The target is the energy transducer TonB from Cytophagales.

Target sequence: MEGLGQFLSSNLRYPASAQRERIQGRVFVSFVVCEDGSLCDYEVLKGIHPDVDEEALRVTKIMNGHWKPGIQRGKKVKVKYNLPINFSLH

Starting minibinder: GTISLYLVIDSKGNYYFLEIDEENKKDVIVKVPKEYVILMPFGLPIFIKENNNIKVFYYDKDEGYSEEVGKELFEIHKDRILKELEKLQ

Here is the predicted structure of the unmutated complex.
């Protein structure tokens, strides 16, 4: 299974507005992996710019289907993740 | 319930999952076999407890370790994490 860095490299789009404004930084998006592996409860915990935050949210949502449910002592549980998404201009 | 999950490694090389209970505040730290760690497909926050010090990292298999990201994630539940880590002797 690919890691976060490769997934973002393949799917993340830098908003044109953010490029013009030279906005860089890290957005944290939270979400919940439910017992059946589906994702829900997406939230931008710490954002840097409206358009960048929206793109971070979009990329997080397309990860749906790529997560396995958490298991706690032999039972499936909901697990909340806080995912860091870097926006860097090269 | 819903939990947030952290990996803890102590100075003796023991592995623990730290479970922050998002709904009922029934936080738990549980010793786990090393083999459980390989089940995480994306990055996770890792805490290394060395005596009275805690080093924090975020690990992603493509990007590797980041202390900066780890520290930012640690702040979200800082007091509850520290309270649970004090249970480790």

Every structure and binding outcome described here was computed, not measured.

## Design 1: T2V/E63K/V69D

In the starting binder, the first incumbent, T2 touched target V32 and K78, E63 touched target G5, and V69 lay against target R26 and P84. When T2V/E63K/V69D was introduced, predicted affinity held, and the incumbent stayed. V2 added a contact with target K80. D69 formed a salt bridge with target R26 while binder E72 lost its own, so one charge pair may simply have replaced another.

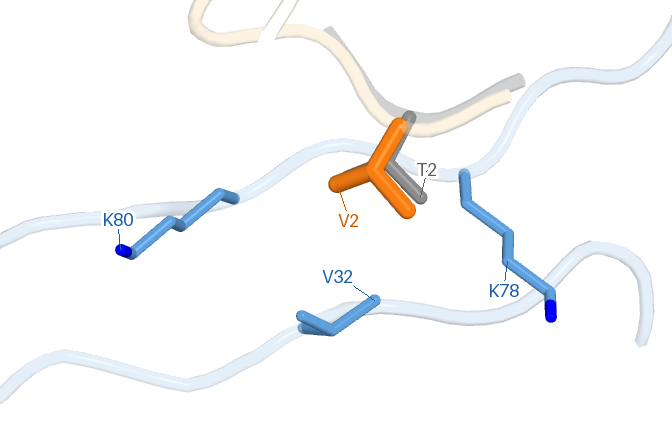
T2V beside target V32, K78 and K80, with the old side chain gray, the new one orange and target residues blue. Here and below, any dashes link polar atoms that lie close in one sampled model; some don't hold up in repeat predictions, and the text doesn't count them.

## Design 2: G1Q/E22K/P41G

Among the binder's loop residues, G1 grazed target V77 and K78, E22 touched target K80, and P41 touched target M1. In terms of predicted binding, G1Q/E22K/P41G was a large step backward. No reliable bound structure emerged. Placing lysine beside a target lysine could have hurt, as could loosening a loop by exchanging proline for glycine.

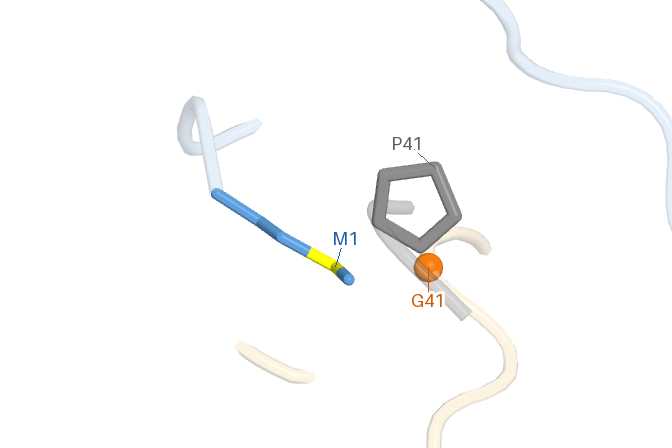
P41G beside target M1.

## Design 3: E63K

Binder E63, on strand 6, rested against target G5. Given E63K alone, the binder was expected to bind worse, and its placement became uncertain. The lone glycine contact does not explain this. Design 1 had tolerated the same charge reversal, so its other mutations may have compensated.

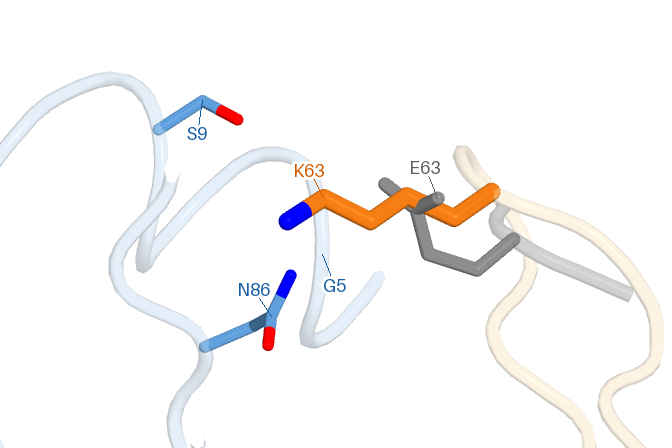
E63K with target G5, S9 and N86.

## Design 4: S4D/D60Y/E68Y

Binder S4 brushed target K80, D60 hydrogen-bonded to the backbone of target L4 and G5, and E68 formed a salt bridge with target R26. With S4D/D60Y/E68Y, computed affinity fell sharply, leaving no dependable complex to inspect. A short carboxylate suits the exposed backbone amides at the start of a helix, a role tyrosine probably could not fill. Removing the acid at 68 may have added to the cost.

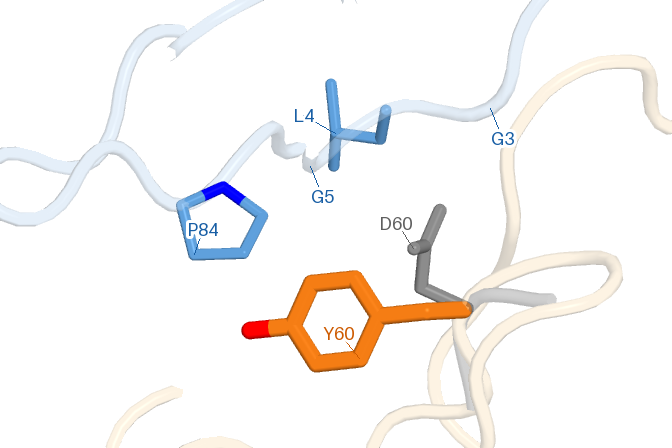
D60Y with target G3, L4, G5 and P84.

## Design 5: E72R/L73S

On binder helix 2, E72 paired with target R26 and K46 and touched F28, while L73 lay against target F28 and N82. For modelled binding, E72R/L73S was a major setback. The new contacts were unresolved, but arginine plausibly repelled the basic residues, and serine would offer little to the aromatic ring.

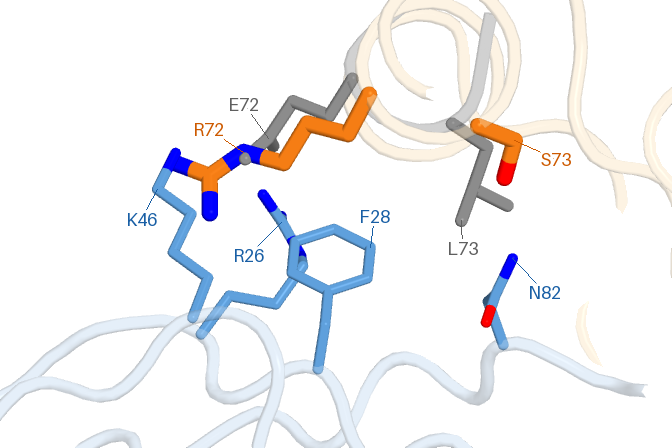
E72R/L73S laid onto the incumbent's pose, with target R26, F28, K46 and N82.

## Design 6: T2V/V30L

Binder T2, on strand 1, touched target V32 and K78, and V30, on strand 3, just reached target R73. Given T2V/V30L, the binder was expected to bind about as before, and neither mutation was kept. V2 touched target K78 and K80 but not V32, and L30 had no consistent partner. Valine resembles threonine in shape and also suits strands, which may explain the tolerance.

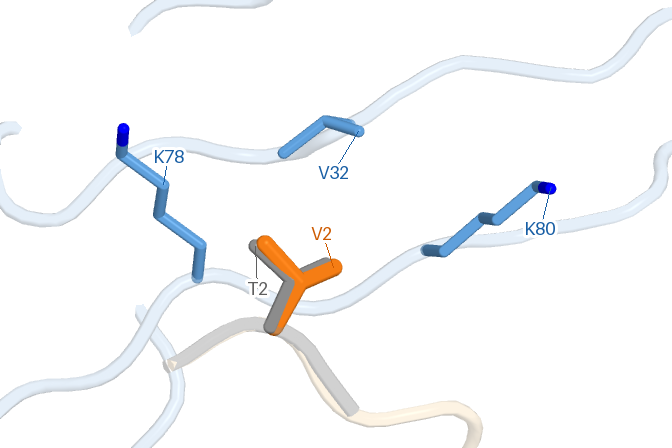
T2V with target V32, K78 and K80.

## Design 7: L5K/E63K/I76Q

Binder L5 skimmed target V79 and K80, E63 touched target G5, and I76, on helix 2, met target N82. When L5K/E63K/I76Q went in, predicted affinity dropped steeply and the binder had no clear placement. E63K had already been unfavorable alone, and replacing two hydrophobic residues with polar ones may also have disturbed the binder's fold.

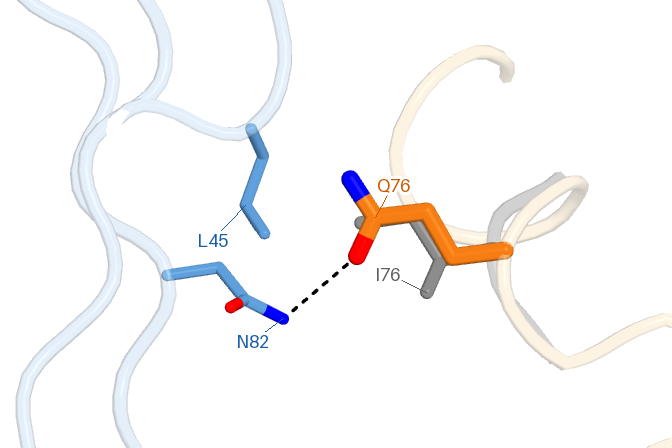
I76Q with target L45 and N82.

## Design 8: E22Y/V37E/K61S

Binder E22 touched target K80, and V37, on helix 1, had no regular target contact. K61 hydrogen-bonded to the backbone of target M1 and lay against target E2 and G3. In terms of predicted binding, E22Y/V37E/K61S was far behind the incumbent. Without a trustworthy complex the cause remained open, though a charge at 37 might have upset the binder's internal packing.

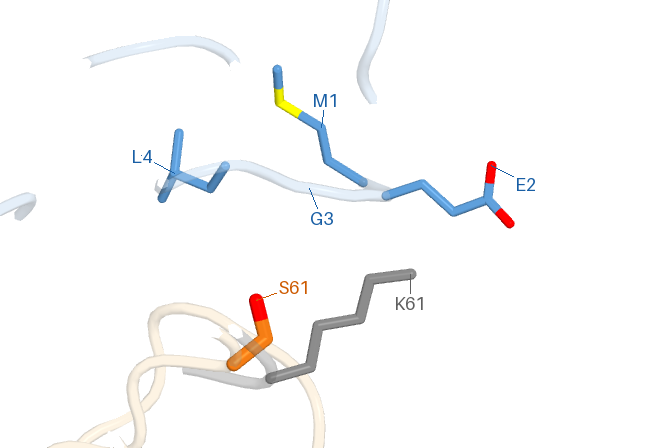
K61S with target M1, E2, G3 and L4.

## Design 9: I3E/V30W/F42Y

Binder I3 paired backbone to backbone with target K78 and K80 and touched target V77 and V79. V30 grazed target R73, and F42 nestled against target G3, L4, M63 and W67. Given I3E/V30W/F42Y, the binder was expected to bind much worse, and could not be placed reliably. Glutamate between valines and a hydroxyl in a nonpolar patch were both plausible culprits.

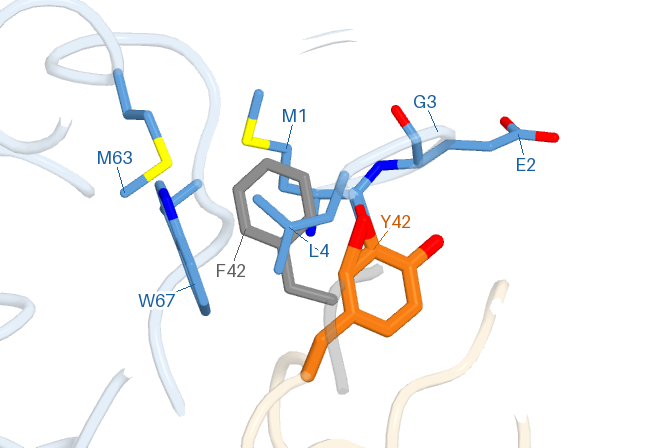
F42Y with target residues including G3, L4, M63 and W67.

## Design 10: L5N/E19L/D62Y

Binder L5 lightly touched target V79 and K80. E19 hydrogen-bonded to target Q72 and formed a salt bridge with target R73, while D62 hydrogen-bonded to the backbone of target G3 and Q6. With L5N/E19L/D62Y, modelled affinity fell a long way. The bound arrangement was uncertain, but losing both carboxylates probably removed useful polar contacts.

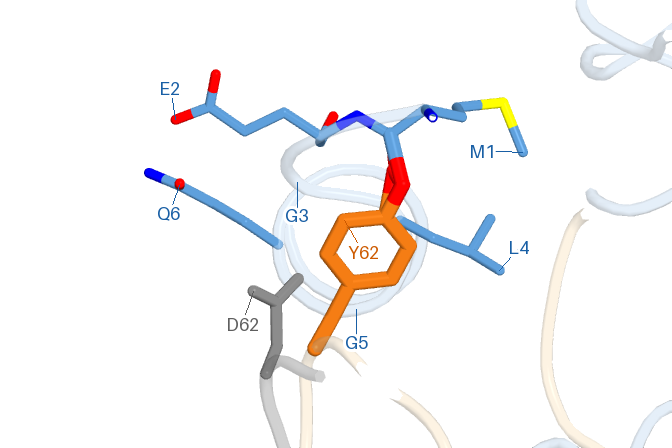
D62Y with target M1 through Q6.

## Design 11: G1N

G1, at the binder's amino terminus, made only glancing contact with target V77 and K78. For predicted binding, G1N was an improvement, and this design became the incumbent. N1 touched the same residues just as lightly. Elsewhere, binder D60 lost its packing against target L4 and its hydrogen bond to target G5, and D62 lost its packing against target Q6. These contacts do not account for the gain.

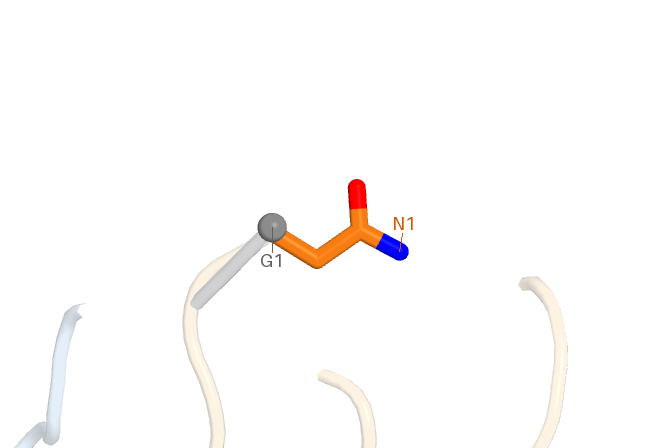
G1N, with no target residue close enough to be drawn.

## Design 12: T2V/V69D/E72N

Binder T2 touched target V32 and K78, V69 lay against target R26, F28 and P84, and E72 paired with target R26 and K46. Given T2V/V69D/E72N, the binder was expected to bind far worse, and no convincing complex formed. T2V and V69D had been tolerated in design 1, so suspicion fell on the lost charge at 72, although the backgrounds differed.

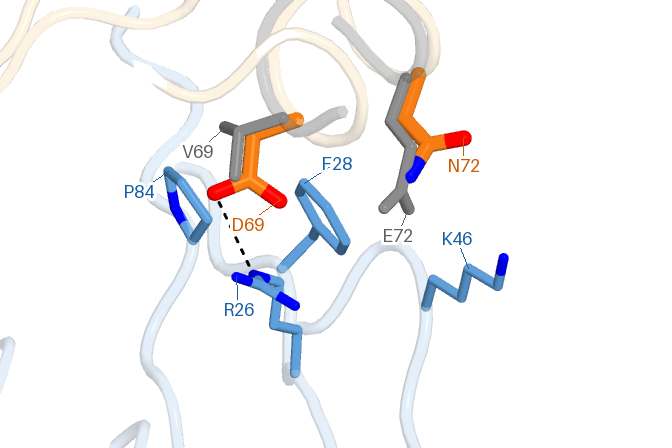
V69D/E72N with target R26, F28, K46 and P84.

## Design 13: N1F/M40Y/V69I

Binder N1 grazed target V77 and K78, loop residue M40 no longer had a consistent target contact, and V69 touched target R26, F28 and P84. When N1F/M40Y/V69I was introduced, predicted affinity rose, giving a new incumbent.

F1 rested on target V77 and made a backbone hydrogen bond with target K78, while I69 kept valine's partners. Y40 lay against target G70 and Q72 and hydrogen-bonded to Q72 and the backbone of target I71. Tyrosine offers both a broad ring and a hydroxyl, making it a likely contributor, but its effect was not isolated.

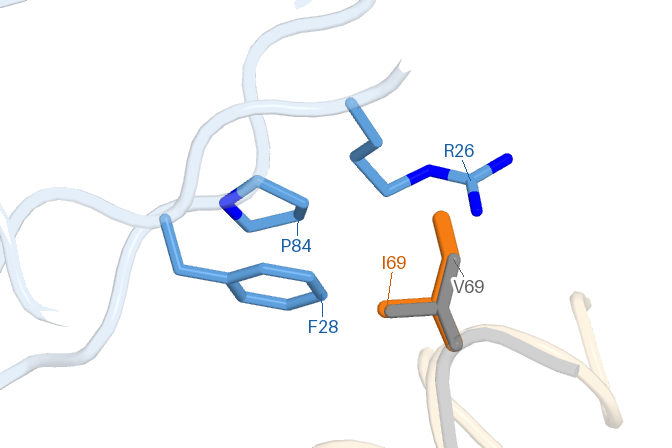
V69I with target R26, F28 and P84.

## Design 14: F1G/K61E/I69D

Binder F1 engaged target V77 and K78, K61 by now had no regular partner, and I69 touched target R26, F28 and P84. In terms of computed binding, F1G/K61E/I69D was a step forward, and it was carried on.

G1 only brushed target K78, and E61 hovered at the edge of target G3 to Q6. D69 left target F28 but formed a salt bridge with target R26. Binder E63 also paired with R26 and hydrogen-bonded to target N86, while binder E68 lost its R26 bridge and D62 lost contacts with target G3 and Q6. The rearranged acids may have suited the arginine better. Because D69 had brought no net gain in designs 1 and 12, any benefit probably depended on retaining E63 and E72 or on other context.

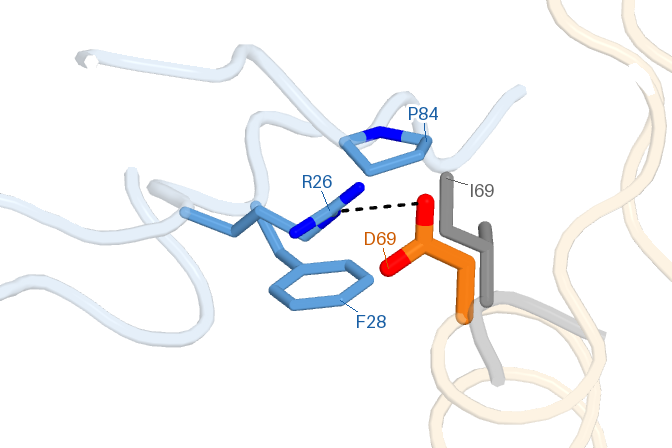
I69D with target R26, F28 and P84.

## Design 15: Y40V/E63K/L73Y

Binder Y40 engaged target G70 to Q72, E63 held target R26 and N86, and L73 touched target F28 and N82. Given Y40V/E63K/L73Y, the binder was expected to bind much worse, and its position became unreliable. Valine cannot supply tyrosine's side-chain hydrogen bonds, lysine would face an arginine, and a ring at 73 might crowd target F28. Any of these could have contributed.

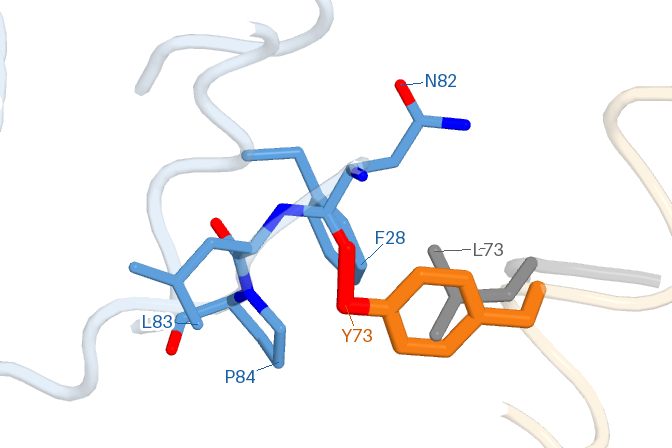
L73Y with target F28, N82, L83 and P84.

## Design 16: D62E/D79P

Binder D62 touched target G5 and hydrogen-bonded to target S9, whereas D79, on helix 2, had no consistent target contact. With D62E/D79P, predicted affinity rose, and both mutations were kept. E62 lay against target G5 and Q6, and P79 still had no regular partner. Binder Y58 gained contact with target L83, and E61 hydrogen-bonded to the backbone of target Q6. The longer acid may have let its loop settle differently, though proline could also have acted indirectly by reshaping helix 2.

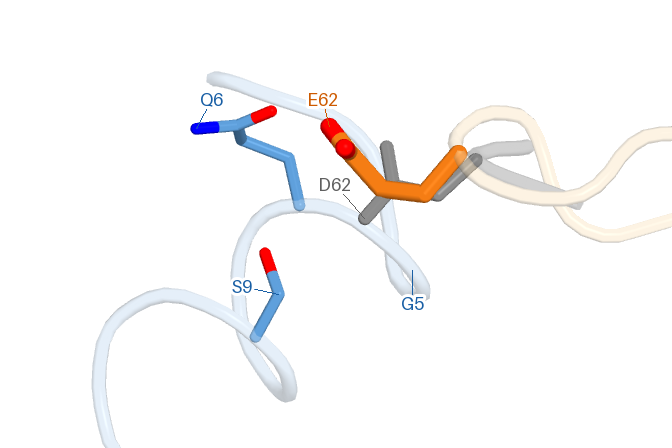
D62E with target G5, Q6 and S9.

## The resulting binder

Design 16 was the best overall and was predicted to bind far better than the start, with a confidently modelled interface. Its net mutations were M40Y/K61E/D62E/V69D/D79P, since position 1 had returned to glycine.

Final sequence: GTISLYLVIDSKGNYYFLEIDEENKKDVIVKVPKEYVILYPFGLPIFIKENNNIKVFYYDEEEGYSEEDGKELFEIHKPRILKELEKLQ

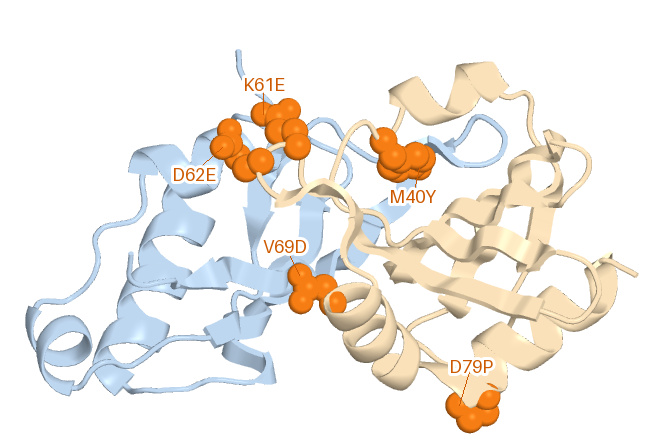
The final complex, with the target pale blue, the binder pale orange and side chains that differ from the start as orange spheres.

## What this target wants

The predictions favor acids facing the target's basic residues: binder E63 and D69 at target R26, E72 at target K46, and E19 at target R73. They also favor an acidic stretch at binder positions 60 to 62, near the start of the target's amino-terminal helix.

Between these charges, the favored binder offers nonpolar surfaces: I3 against target V77, with its backbone paired to the target strand, F42 against target L4, Y58 against target L83 and P84, and L73 and I76 over the patch formed by target F28 and N82. At binder position 40, tyrosine supplies both packing and hydrogen bonds to target G70 through Q72. Positions 1 and 2 appear more permissive.

The predictions argue against positive charge at binder 63 or 72, against replacing interface acids with bulky uncharged residues, and against making the hydrophobic contacts polar. Most of these preferences are inferred from mutations made together, since only E63K and G1N were tested alone.